The target is phosphoribosylformylglycinamidine synthase subunit PurS from Candidatus Altarchaeota.

Target sequence: MEFNVEIKVKLKKGVLNPEASTVKRALNLLGYKEVLDVKTAKIIRLSVEAENEEKARKLVGDMCKRLLVNPVIEEYEIIIS

Starting minibinder: SFLVDEDDPPAVRAIKRKHQGETAAYYGFLFLEKVEKGEDPEEVLEELSEKVEDLDEEVQEDFYDAVENFLETGDEEEHLDQVAKIYLTYVYNQ

All structures here are predicted, and every effect on binding is a computed judgment of the modelled interface, not a measurement.

The E77K mutant ranks worse than the starting design. Glu77, in the binder's fourth helix, forms a salt bridge and a backbone hydrogen bond with target Arg25. Lysine keeps only the hydrogen bond and puts a positive charge near the arginine, which probably explains the drop.

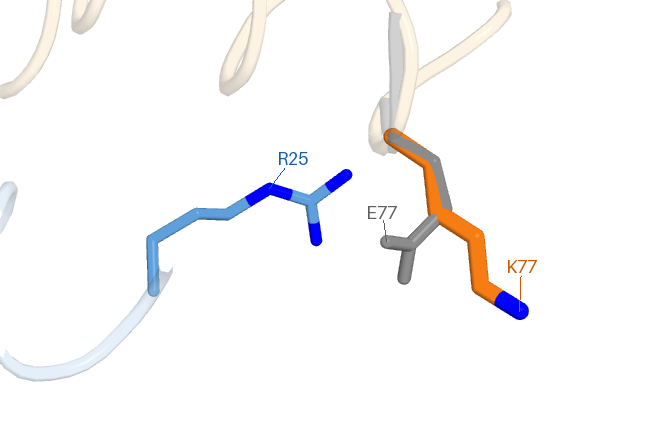
E77K beside target Arg25, with the old side chain gray, the new one orange and target residues blue. Only one of the repeated predictions is pictured each time, with dashes for its possible hydrogen bonds; the text goes by what most predictions agree on, which may be fewer bonds.

E22D gives a predicted loss. Binder Glu22, in the first helix, lies near the like charge of target Glu74, and the shorter aspartate does not escape it. Binder Phe2 gains a contact with target Leu67, so the contacts leave the loss unexplained.

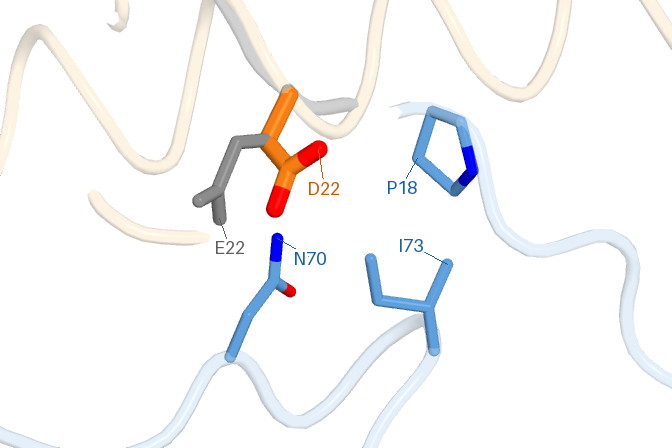
E22D with target Pro18, Asn70 and Ile73.

With D81S, predicted affinity is lower. Asp81, a turn along the helix from Glu77, gives the binder another salt bridge to target Arg25. Serine is neutral and hardly reaches the arginine, suggesting that both acids contribute.

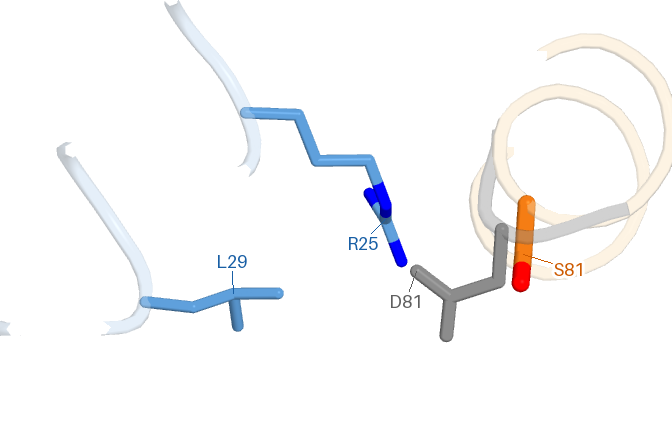
D81S with target Arg25 and Leu29.

I15V/E22Q/Y26H/Y92N ranks worse. Binder Val15 keeps isoleucine's contact with target Leu67, and Gln22 trades the repulsion for contact with target Ile73. In the first helix, Tyr26 covers target Val15, Leu16, Pro18, Val72 and Ile73, but histidine retains only Ile73. Binder Asn92 loses a marginal touch on target Glu19. The uncovered hydrophobic patch is a plausible cause, though no replacement is isolated.

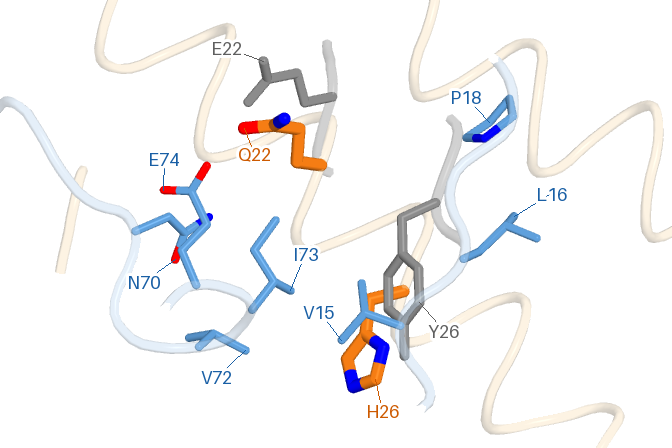
Y26H and E22Q with target Val15, Leu16, Pro18, Asn70, Val72, Ile73 and Glu74.

E22L comes out as a predicted loss. Leucine removes the charge near target Glu74 and rests against Ile73, but binder Tyr26 loses target Pro18 and binder Glu77 loses its backbone hydrogen bond to target Arg25. Relieving the repulsion is apparently not enough to improve this position.

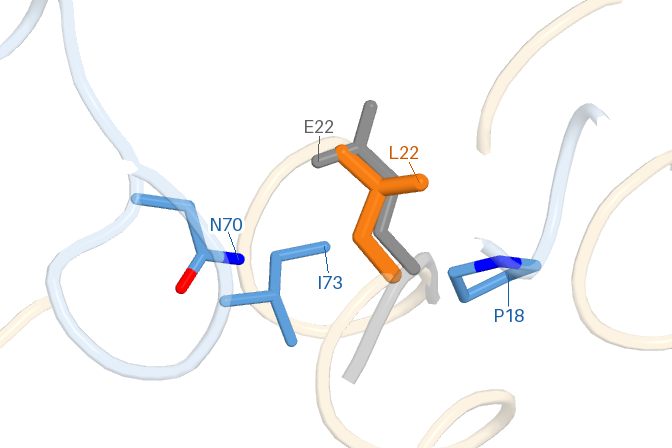
E22L with target Pro18, Asn70 and Ile73.

Predicted affinity falls with A25L. Binder Ala25, in the first helix, only grazes target Pro18, whereas leucine presses against it. In exchange, binder Tyr26, Phe29 and Leu88 lose target Leu16, Pro18 and Thr22, respectively. The added bulk may displace its neighbors.

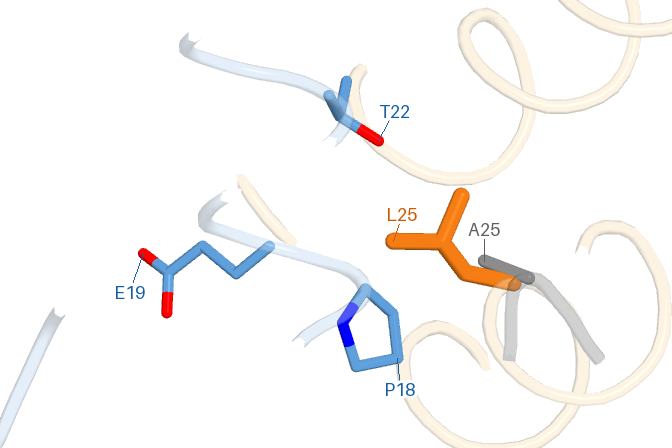
A25L with target Pro18, Glu19 and Thr22.

The Y26R mutant ranks worse. Arginine still reaches target Val15, Pro18 and Ile73 but gives up Leu16 and Val72. A flexible, charged side chain seems a poor substitute for tyrosine's broad ring on this nonpolar surface.

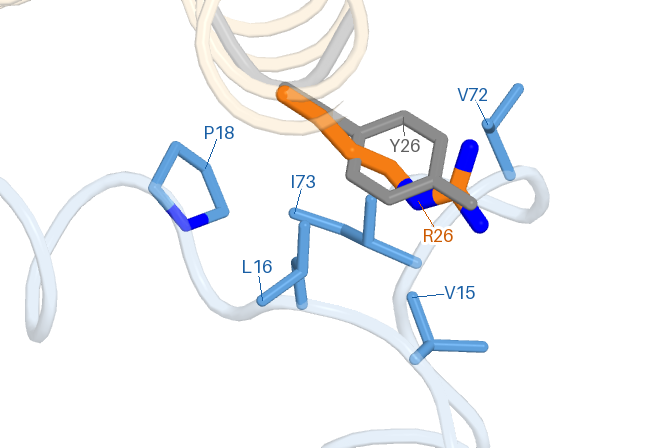
Y26R with target Val15, Leu16, Pro18, Val72 and Ile73.

A25Y/Y26W/L30Y/D81Y produces a large predicted loss. The binder can no longer be placed reliably, so the new contacts are unknown. Three replacements enlarge side chains facing target Leu16 and Pro18, and the other removes a salt bridge to target Arg25. Crowding and lost charge pairing could both contribute.

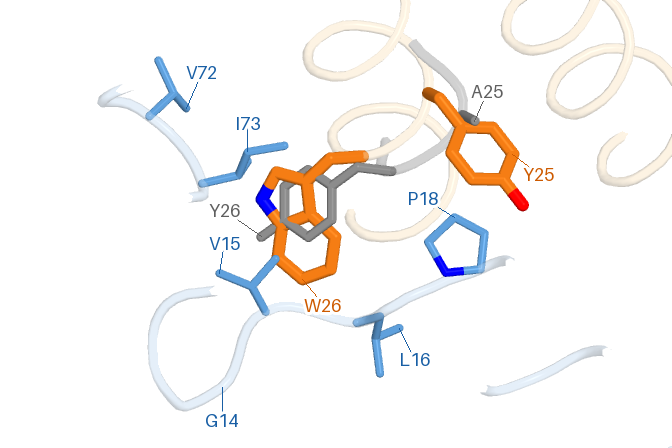
Y26W and A25Y with target Gly14, Val15, Leu16, Pro18, Val72 and Ile73.

F29L ranks better and becomes the current lead. In the binder's first helix, leucine keeps phenylalanine's contacts with target Leu16, Pro18 and Ser21, and binder Ala25 now settles against Pro18. The smaller side chain may let the helix sit more snugly, although binder Phe2 loses target Val69 and binder Tyr27 loosens from target Val72.

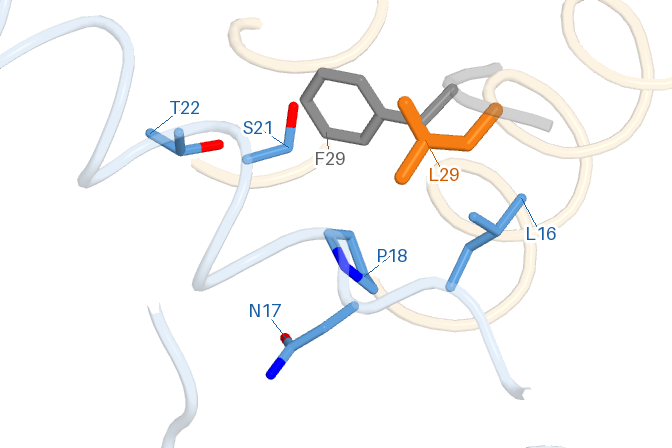
F29L with target Leu16, Asn17, Pro18, Ser21 and Thr22.

Against the current lead, A25G/E33D/A84L/L88M is a predicted loss. Binder Gly25 has little contact with target Pro18, while Asp33 stays against target Leu16. In the fourth helix, Leu84 adds target Pro18 to alanine's contact with Thr22, but Met88 lets go of Thr22. Binder Glu77 and Leu80 also lose contacts with target Arg25. These effects cannot be separated.

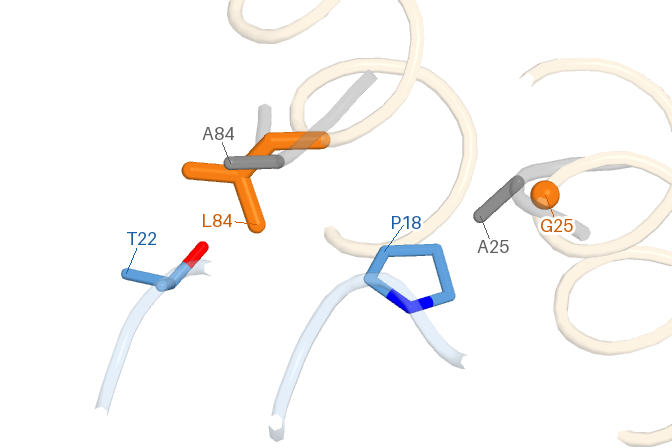
A84L and A25G with target Pro18 and Thr22.

F2T/Y27V/E77W/L80Y ranks far worse. Phe2, in the binder's N-terminal loop, lies against target Asn70 and Pro71, while threonine only brushes Pro71. Binder Val27 has no lasting contact. At target Arg25, Trp77 offers packing in place of a salt bridge and hydrogen bond, and Tyr80 largely loses leucine's contact. Weakening both regions together may account for the size of the drop.

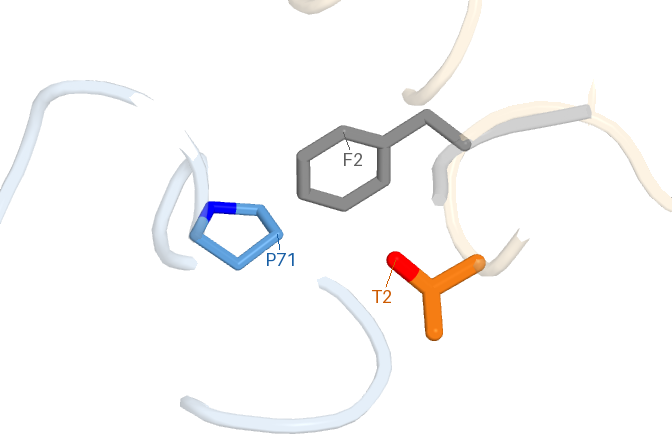
F2T near target Pro71, with the old binder overlaid on the new pose.

D81I lowers predicted affinity sharply, leaving the binder's placement uncertain. Like serine, isoleucine cannot form the salt bridge to target Arg25. Its branched, nonpolar bulk may suit this charged site even less.

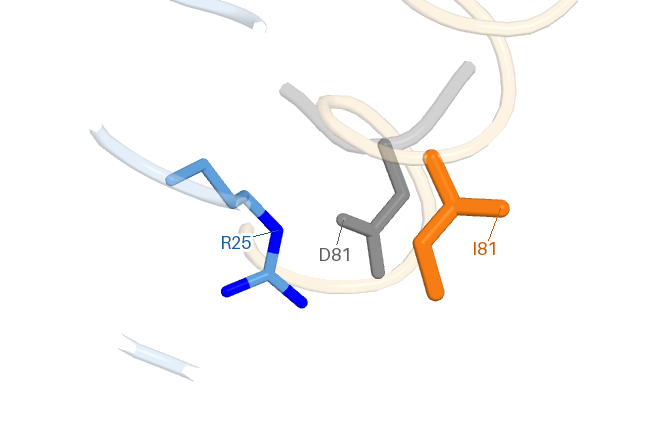
D81I beside target Arg25.

F2M brings a predicted gain and joins F29L in the current lead. The binder's loop residue shifts from target Asn70 and Pro71 toward Val72, and binder Glu22 gains a hydrogen bond to Asn70. Methionine may help by staying hydrophobic while flexing to leave room around the asparagine.

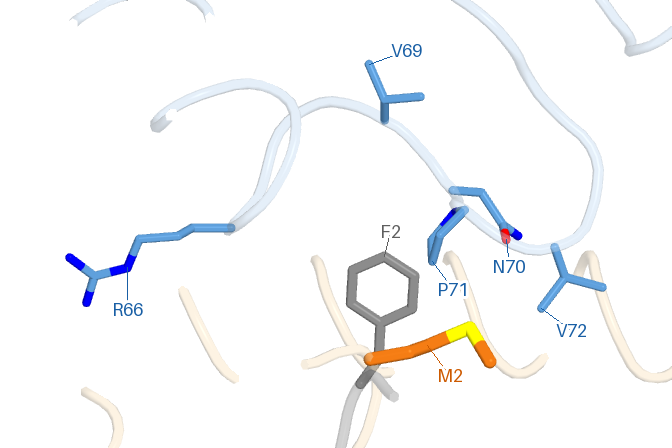
F2M with target Arg66, Val69, Asn70, Pro71 and Val72.

E33I/L80F/D81E/A84N ranks far below the current lead. Binder Ile33 still meets target Leu16, but Phe80 moves from target Arg25 to Ser21, and Asn84 only skims target Pro18 and Thr22. Binder Glu81 keeps its charge yet loses the salt bridge. Geometry may therefore matter as well as charge at Arg25, though the other replacements could be responsible.

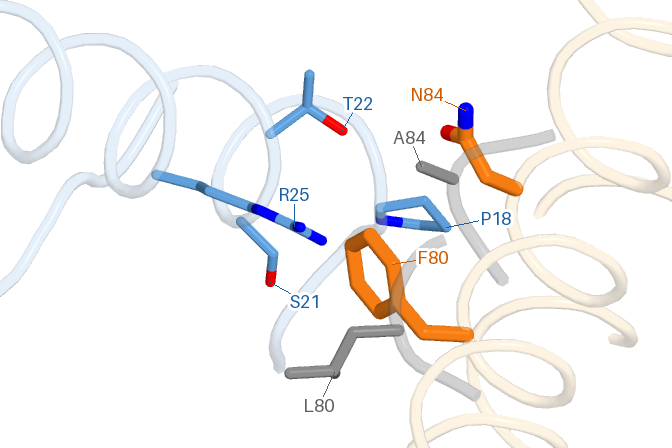
L80F and A84N with target Pro18, Ser21, Thr22 and Arg25.

Predicted affinity is higher for K18S/E57P/A84D/Y87F, and all four replacements enter the current lead. Binder Ser18 removes a positive charge near target Lys42, while position 57, in the third helix, stays out of contact. Binder Asp84 adds a hydrogen bond to target Thr22 and a salt bridge to Arg25. Binder Phe87 keeps tyrosine's contacts with target Pro18, Glu19 and Thr22, and binder Tyr92 now hydrogen-bonds to Glu19. Asp84 is a likely contributor, but this mutant does not isolate it.

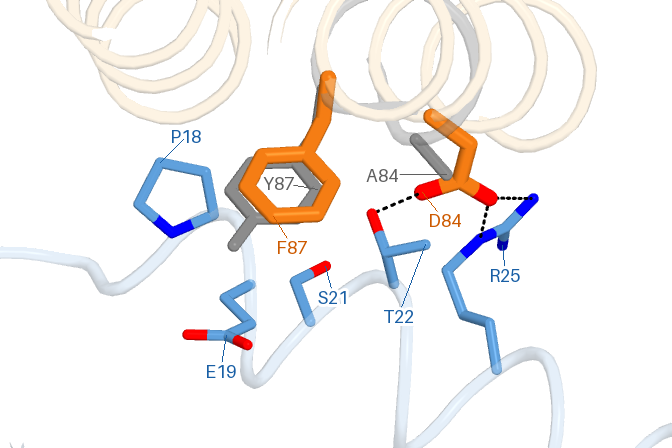
Y87F and A84D with target Pro18, Glu19, Ser21, Thr22 and Arg25.

D84Y is a large predicted loss. Tyrosine lies against target Glu19 and Thr22 but forfeits both the hydrogen bond and the salt bridge. Binder Tyr26, Leu29 and Phe87 each lose a contact too. This supports a small acid at position 84, although tyrosine's bulk may do harm of its own.

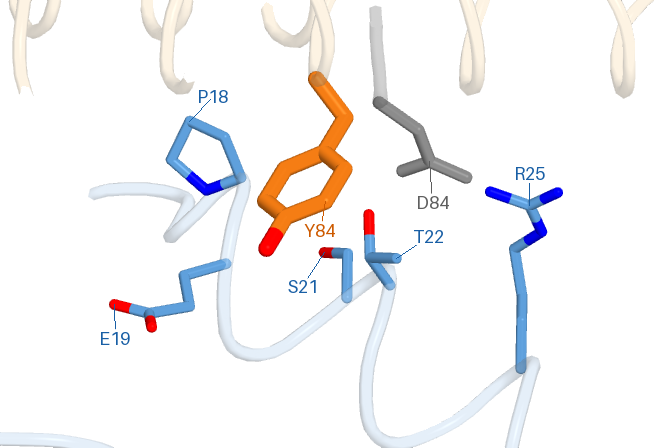
D84Y with target Pro18, Glu19, Ser21, Thr22 and Arg25.

The best design overall is F2M/K18S/F29L/E57P/A84D/Y87F, which ranks far better than the start and has a confidently predicted interface.

Final sequence: SMLVDEDDPPAVRAIKRSHQGETAAYYGLLFLEKVEKGEDPEEVLEELSEKVEDLDPEVQEDFYDAVENFLETGDEEEHLDQVDKIFLTYVYNQ

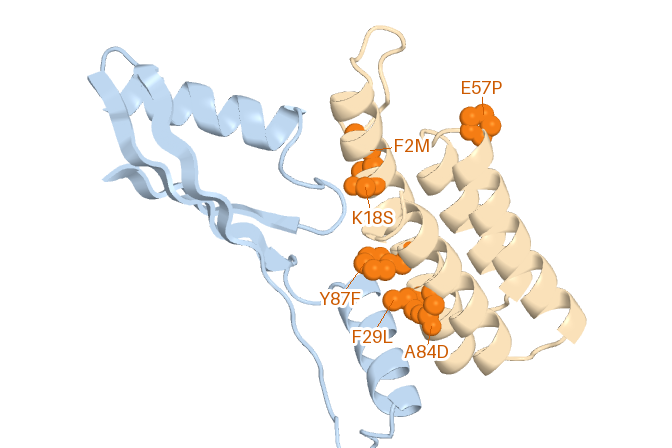
The final complex, with the target pale blue, the binder pale orange and side chains that differ from the start as orange spheres.

The predictions favor a binder that surrounds target Arg25 with acids: Glu77, Asp81 and Asp84, with Leu80 alongside. Asp84 also hydrogen-bonds to target Thr22, which binder Phe87 and Leu88 cover, while binder Tyr92 engages target Glu19.

On the target's nonpolar patch of Val15, Leu16, Pro18, Val72 and Ile73, they favor tyrosine at binder position 26, flanked by a small Ala25 and medium-sized Leu29 and Leu30. Flexible, hydrophobic Met2 suits target Pro71 and Val72. Binder His19, Glu22 and Thr23 hydrogen-bond to target Asn70, although His19 and Thr23 were never varied. Glu22 outranks its tested alternatives despite the nearby target Glu74.

The predictions disfavor removing or reversing the negative charges around target Arg25, putting a positive charge at binder position 26, and adding bulk at binder positions 25 or 84, where extra contact comes with losses elsewhere.